Student: What chemical problem does this site pose for a binder?

Tutor: The target is an IclR family transcriptional regulator from Pelistega. The site is largely helical, with greasy side chains among polar ones and lysines, so a minibinder has to cover hydrophobic surface while accommodating nearby charges. All structures and outcomes here are computed, and only experiments could confirm them.

Student: The target sequence is: MKNTIDSLAQALNLLQIIAENPNTGLSELARLSQLNKSRAYRMLCTLEEHNYVVQQTDFSYRLGHELLVLGQLAKSHSHWLTIAEAVIDPLVNEFNENLQIRIRENLEIVQVWRRVSSQPLQVRSEIGNRRLLGAGAAGKILLAFAPTPIQLEFLSTKTPTQVAILKEHITQIKHQGFYVSKGELTEGVCAIALPLYDMKKECIACLSLSAPINRMPEERIQQILQRLQEVSNECFIRLGGLNP

The starting binder is: GRRLRLVVVMSFDDSDDDDFDPDGPGVTLRVLNVSTDEKGTITIHVAATTPEGNLHLLIYQLEDD

What happens with aspartate 14 to tyrosine and histidine 56 to phenylalanine?

Tutor: Edits are always to the binder; residues numbered above 65 are the target's. Asp14, in a loop, has no stable contact, and His56 grazes Leu152. The variant scores level with the start, which remains the current lead. Neither new ring settles against the target.

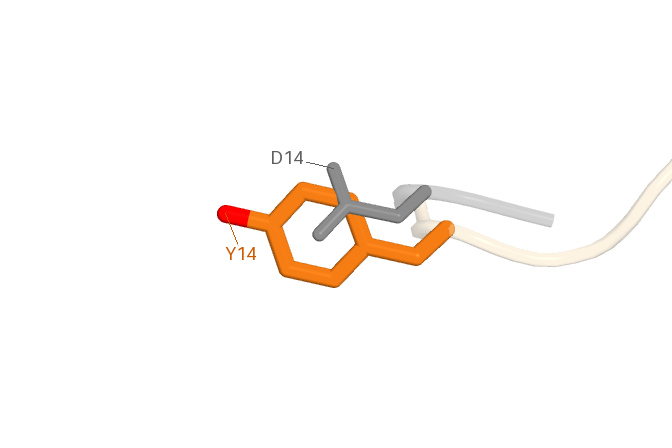
Aspartate 14 to tyrosine, with no target residue near enough to draw; close-ups show old side chains in gray, new ones in orange and target residues in blue. Dashes in these pictures mark polar contacts in a single prediction; the text follows the consensus of the predictions, so the two can differ.

Student: What about valine 7 to isoleucine, phenylalanine 12 to leucine, leucine 32 to asparagine and histidine 56 to lysine?

Tutor: Val7 touches Pro160, and the loop residue Phe12 covers Thr148, Gln151, Leu152 and Leu155. Leu32 meets Leu152 and Ser156, while His56 is peripheral. This variant is predicted to bind far worse, with no reliable pose. Shrinking one hydrophobic contact and making another polar may leave Leu152 poorly covered.

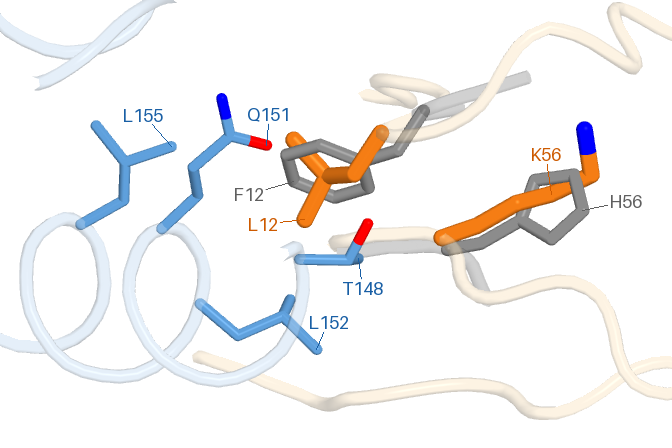
Phenylalanine 12 to leucine and histidine 56 to lysine, with target Thr148, Gln151, Leu152 and Leu155.

Student: And valine 9 to phenylalanine with leucine 57 to phenylalanine?

Tutor: Val9, on the first strand, brushes Lys167; Leu57, on the fourth, rests against Leu152 and Leu155. Computed binding goes down sharply, and the binder's placement becomes uncertain. Both rings are hydrophobic, so their bulk or shape is the likelier trouble.

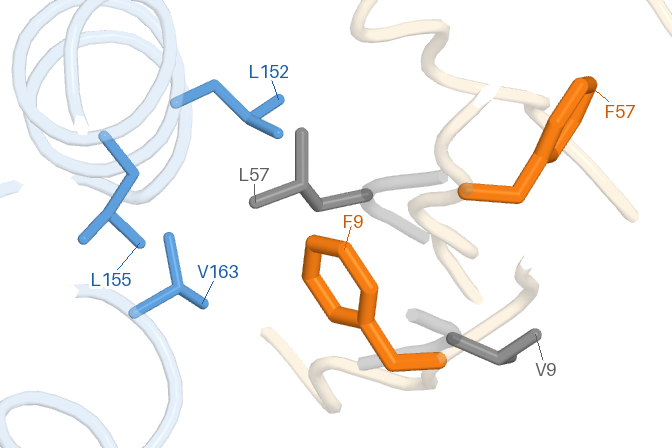
Leucine 57 to phenylalanine and valine 9 to phenylalanine, overlaid on the earlier pose, with target Leu152, Leu155 and Val163.

Student: How does valine 8 to isoleucine do with aspartate 14 to tyrosine?

Tutor: Val8 lies against Pro160, and Asp14 is clear of the target. The score is essentially unchanged. Ile8 keeps the proline contact, and Tyr14 again finds no partner.

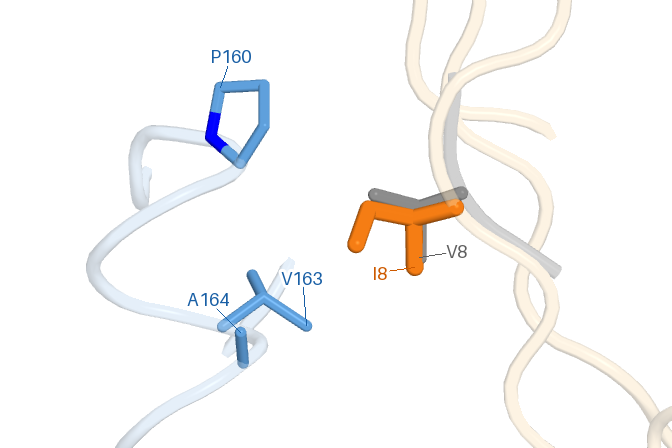
Valine 8 to isoleucine, with target Pro160, Val163 and Ala164.

Student: Suppose we combine valine 8 to isoleucine, methionine 10 to valine, aspartate 17 to isoleucine and leucine 55 to tyrosine.

Tutor: Val8 meets Pro160, and Met10 reaches Leu155 and Lys167. Asp17 forms a salt bridge with that lysine, while Leu55 touches Thr148 and Leu152. The variant scores far below the current lead and has no dependable pose. Isoleucine cannot pair with a charge, and valine lacks methionine's reach; either could contribute, as could the larger tyrosine.

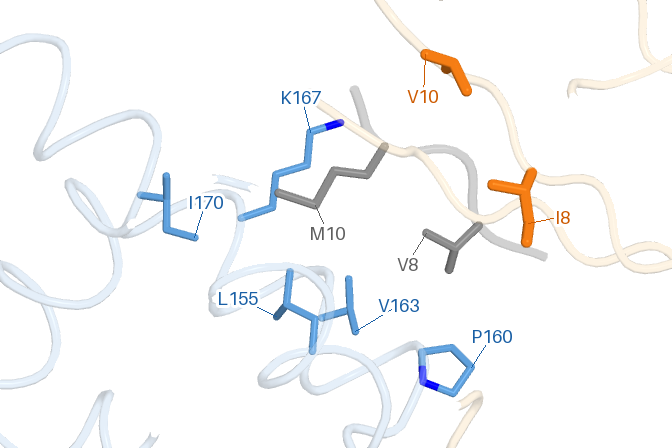
Methionine 10 to valine and valine 8 to isoleucine, overlaid on the earlier pose, with target Leu155, Pro160, Val163, Lys167 and Ile170.

Student: What of methionine 10 to leucine and phenylalanine 12 to glutamate?

Tutor: Both original residues touch Leu155, with Phe12 also spanning Thr148, Gln151 and Leu152. The pair is predicted to bind much more weakly, and no clear arrangement emerges. Burying a carboxylate against leucines is probably costly, although Leu10 may share the blame.

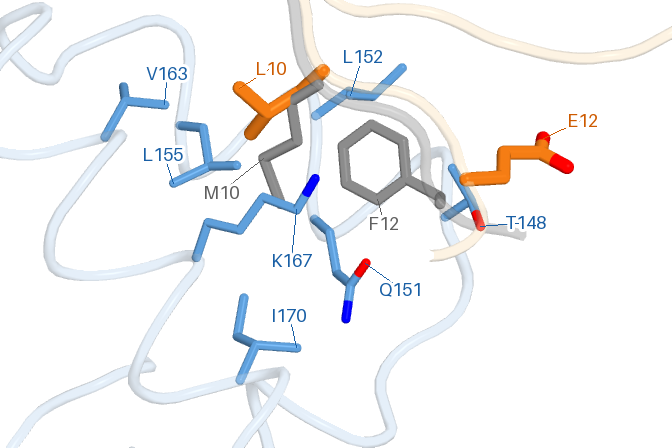
Phenylalanine 12 to glutamate and methionine 10 to leucine, with target Thr148, Gln151, Leu152, Leu155, Lys167 and neighbors.

Student: Now take valine 7 to isoleucine, methionine 10 to phenylalanine, alanine 47 to serine and isoleucine 59 to leucine.

Tutor: Val7 and Ile59 share Pro160, and Ile59 also meets Val163. Met10 lies against Leu155 and Lys167, and Ala47 skims Leu152. This variant is inferior by the score. The edited positions keep their partners, Phe10 adds Ile170, Ser47 presses on Leu152 and Thr43 reaches Pro160, while Asn33 loses its packing against Ser156. A hydroxyl beside leucine may be unfavorable, but the contacts give no clear explanation.

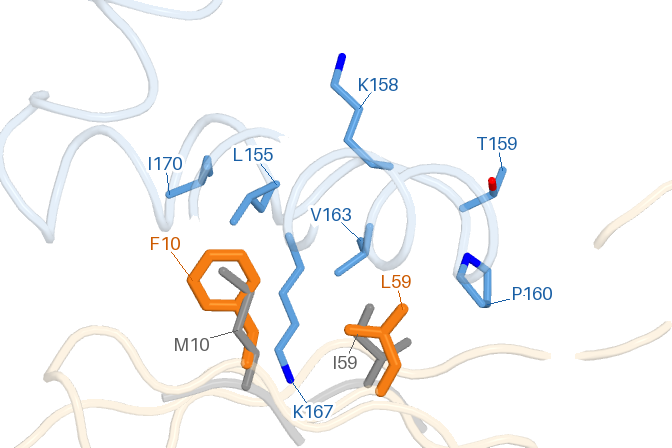
Methionine 10 to phenylalanine and isoleucine 59 to leucine, with target Leu155, Pro160, Val163, Lys167, Ile170 and neighbors.

Student: And valine 8 to isoleucine, methionine 10 to phenylalanine and aspartate 14 to tyrosine together?

Tutor: Val8 sits on Pro160, Met10 touches Leu155 and Lys167, and Asp14 is free. This variant is predicted to bind better and becomes the current lead. Phe10 adds Val163, and Tyr14 now hydrogen bonds to Gln151 and lies against Ile170 and Lys174. Ala47 gains packing on Leu152, while Asn33 loses it on Ser156 and Leu55 on Thr148. The edits at 8 and 14 were neutral as a pair, so Phe10 makes the difference in this background, perhaps by helping to seat the tyrosine.

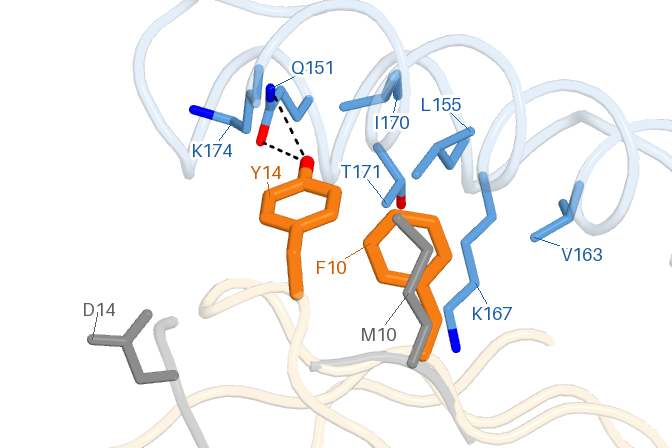
Methionine 10 to phenylalanine and aspartate 14 to tyrosine, with target Gln151, Leu155, Val163, Lys167, Ile170 and Lys174.

Student: From there, what about isoleucine 8 to glutamine, tyrosine 14 to aspartate, aspartate 17 to glycine and leucine 57 to alanine?

Tutor: Ile8 touches Pro160; Tyr14 engages Gln151, Ile170 and Lys174; Asp17 pairs with Lys167; and Leu57 covers Leu152 and Leu155. Computed binding goes down steeply, leaving no trustworthy pose. Hydrophobic surface and a charge pair disappear together, so the causes cannot be separated.

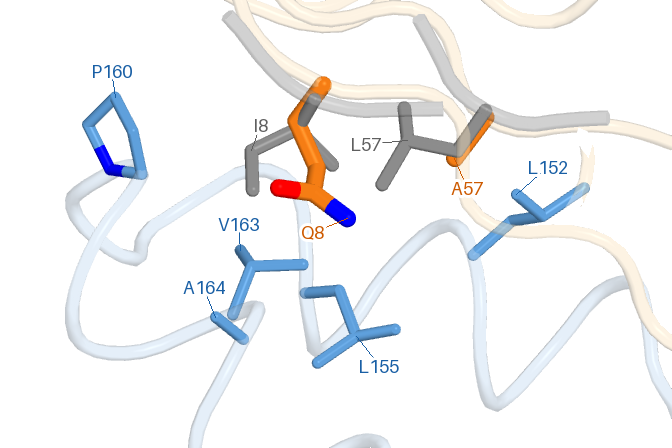
Isoleucine 8 to glutamine and leucine 57 to alanine, with target Leu152, Leu155, Pro160, Val163 and Ala164.

Student: What if the edits are isoleucine 8 to alanine, aspartate 17 to serine and leucine 57 to alanine?

Tutor: Those residues contact Pro160, Lys167 and the two target leucines, respectively. The result scores far below the current lead, its pose unresolved. Keeping Tyr14 is not enough, probably because the alanines leave gaps and serine cannot replace the salt bridge.

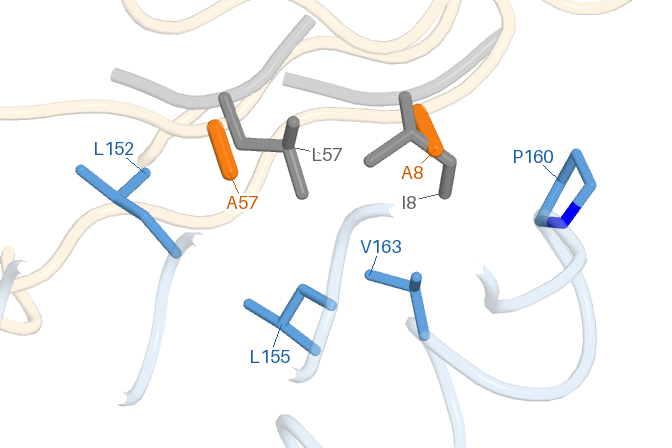
Leucine 57 to alanine and isoleucine 8 to alanine, with target Leu152, Leu155, Pro160 and Val163.

Student: And arginine 30 to tyrosine with leucine 57 to arginine?

Tutor: Arg30 only grazes Leu152, whereas Leu57 sits against both it and Leu155. The variant is predicted to bind far more weakly and cannot be placed with confidence. A long, charged side chain at 57 seems ill suited to those leucines, though Tyr30 is untested alone.

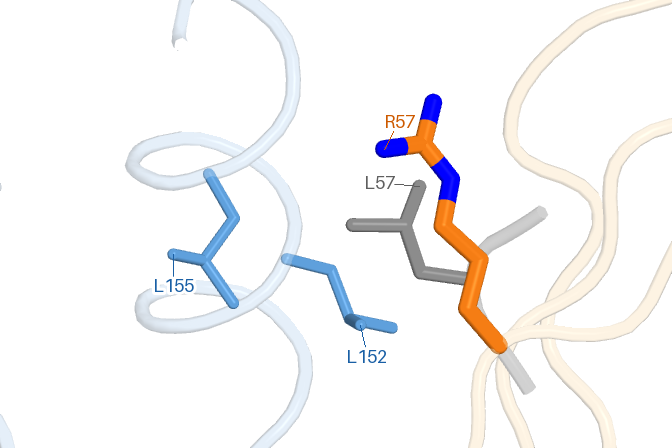
Leucine 57 to arginine, with target Leu152 and Leu155.

Student: How about phenylalanine 12 to methionine and isoleucine 59 to valine?

Tutor: Phe12 covers Thr148, Gln151, Leu152 and Leu155; Ile59 meets Pro160 and Val163. Computed binding goes up, making this the current lead. Met12 gives up only Leu155, and Val59 keeps both partners. Ile8 gains Ala164, Val9 makes a backbone hydrogen bond to Lys167, and Phe10 trades Val163 for Ile170, while Ala47 eases off Leu152. The slimmer side chains may let the first strand settle closer, but neither edit can be credited alone.

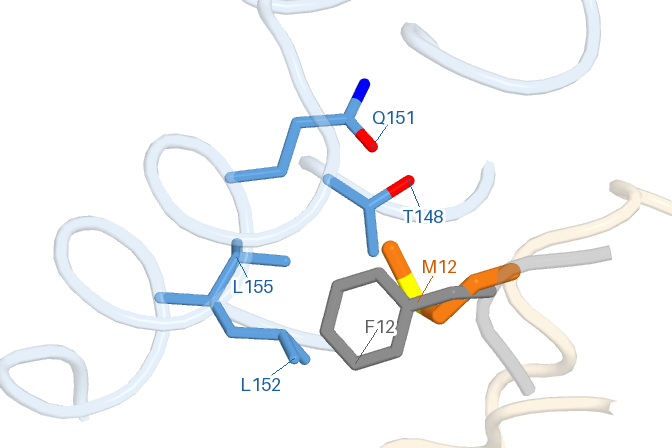
Phenylalanine 12 to methionine, with target Thr148, Gln151, Leu152 and Leu155.

Student: What do aspartate 19 to glycine and glutamate 38 to aspartate do?

Tutor: Both positions lie in loops with no lasting target contact. The variant scores about the same, so the current lead stays. The new residues also stay clear. Asp17's salt bridge to Lys167, which had lapsed in the current lead, returns without evident benefit.

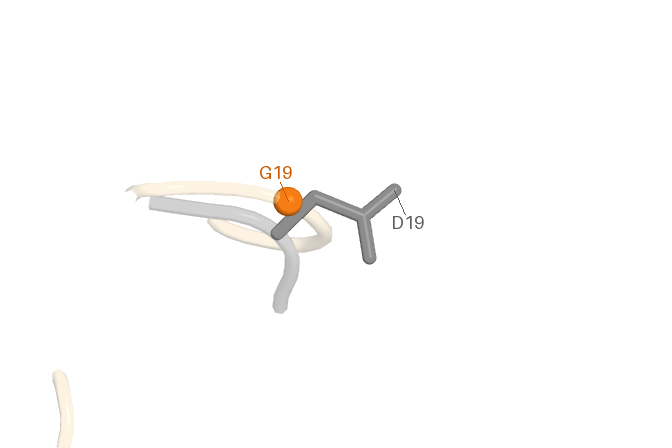
Aspartate 19 to glycine, with no target residue near enough to draw.

Student: And histidine 45 to leucine with alanine 47 to leucine?

Tutor: On the third strand, His45 touches Ser156 and hydrogen bonds to the backbone of Leu155, Ser156 and Lys158; Ala47 is just within reach of Leu152. This variant is far inferior by the score, without a credible pose. A leucine side chain cannot make those hydrogen bonds, and Leu47 may also crowd the interface.

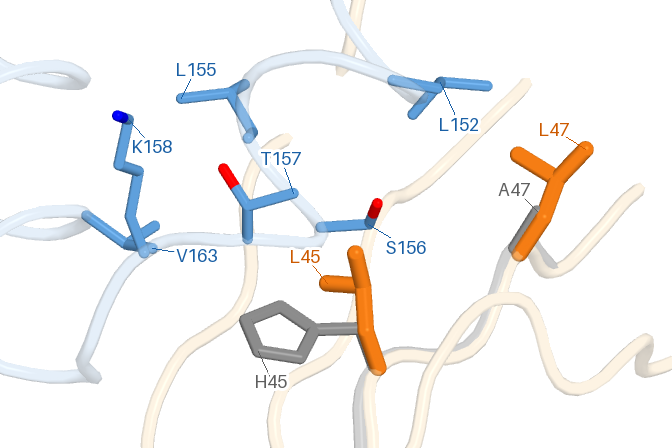
Histidine 45 to leucine and alanine 47 to leucine, overlaid on the earlier pose, with target Leu152, Leu155, Ser156, Lys158 and neighbors.

Student: What about aspartate 16 to asparagine, glutamate 38 to aspartate, glutamate 52 to aspartate and histidine 56 to phenylalanine?

Tutor: None of these residues steadily touches the target. The variant scores above the current lead and takes its place. The replacements make no contact either, but Asp17 pairs with Lys167 and Leu55 packs against Leu152. That salt bridge brought no evident gain earlier, so the contacts explain little; the effect may be indirect.

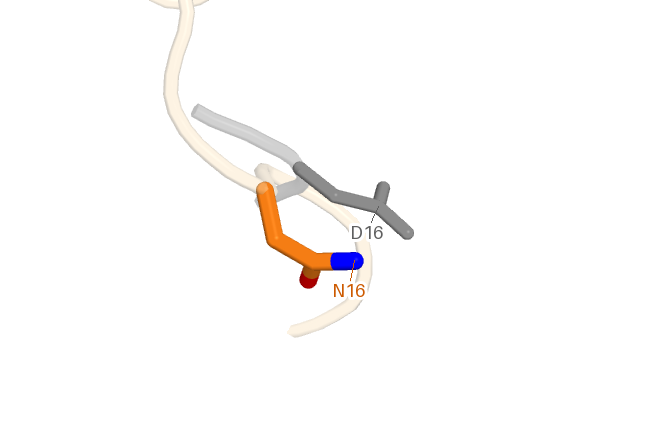
Aspartate 16 to asparagine, with no target residue near enough to draw.

Student: Consider valine 7 to leucine, leucine 32 to methionine and leucine 57 to valine.

Tutor: Val7 meets Pro160, Leu32 touches Leu152 and Ser156, and Leu57 covers Leu152 and Leu155. These edits are predicted to bind much worse, and the pose is left in doubt. All three remain hydrophobic, which suggests that length and branching matter too.

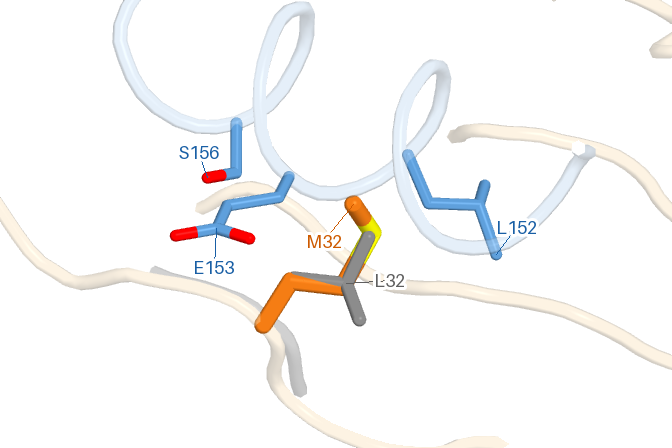
Leucine 32 to methionine, with target Leu152, Glu153 and Ser156.

Student: And methionine 12 to tryptophan, isoleucine 42 to threonine, leucine 55 to glutamate and valine 59 to isoleucine?

Tutor: Met12 touches Thr148, Gln151 and Leu152, and Ile42 is off the interface. Leu55 meets Leu152, and Val59 meets Pro160 and Val163. Computed binding goes down by a large margin. Trp12 leaves Thr148 and reaches Leu155 and Ile170, while Tyr14 loses Ile170 and its hydrogen bond to Gln151. Glu55 shifts from Leu152 to Thr148, and Ile59 keeps the same partners, but Ile8 loses Ala164. The bulky tryptophan may displace the tyrosine, and the glutamate removes hydrophobic cover.

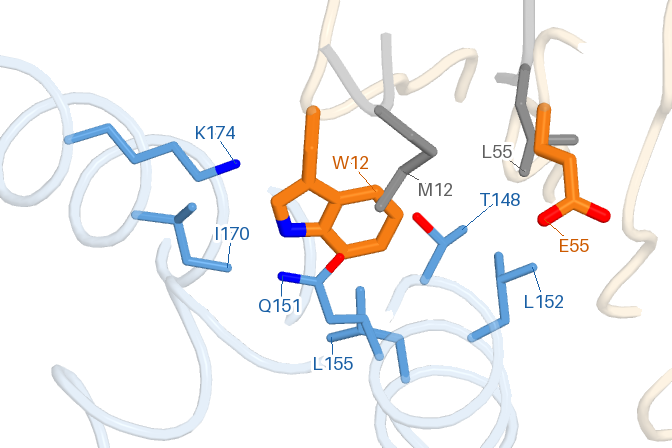
Methionine 12 to tryptophan and leucine 55 to glutamate, with target Thr148, Gln151, Leu152, Leu155, Ile170 and Lys174.

Student: Which design is best overall?

Tutor: The current lead, carrying Ile8, Phe10, Met12, Tyr14, Asn16, Asp38, Asp52, Phe56 and Val59. It has a confidently modelled interface and is predicted to bind far better than the start. Its sequence is: GRRLRLVIVFSMDYSNDDDFDPDGPGVTLRVLNVSTDDKGTITIHVAATTPDGNLFLLVYQLEDD

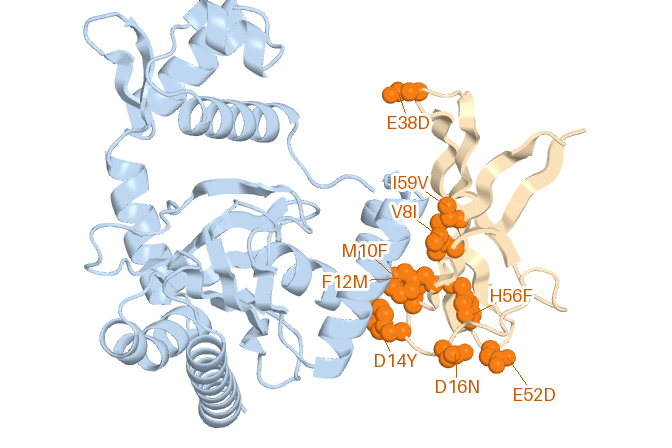
The final complex, with the target in pale blue, the binder in pale orange and side chains that differ from the start as orange spheres.

Student: So what does this target want from a binder?

Tutor: The predictions favor closely fitted hydrophobic cover. Binder leucines 32, 55 and 57 and flexible Met12 gather around target Leu152, and Val7, Ile8 and Val59 around Pro160. Aromatic Phe10 and Tyr14 work together, extending the interface from Leu155 to Ile170 and Lys174.

They also favor polar partners at the edges: His45 and Asn33 for the target backbone around Ser156, Tyr14 for Gln151, and Asp17 and the Val9 backbone for Lys167.

Every variant replacing Leu57 scores far worse, whether the substitute is larger, smaller or charged. The predictions also discourage charges at 12 and 55, tryptophan at 12, and losing the polar side chains at 17 and 45. Those edits all came with others, so each warning is an inference.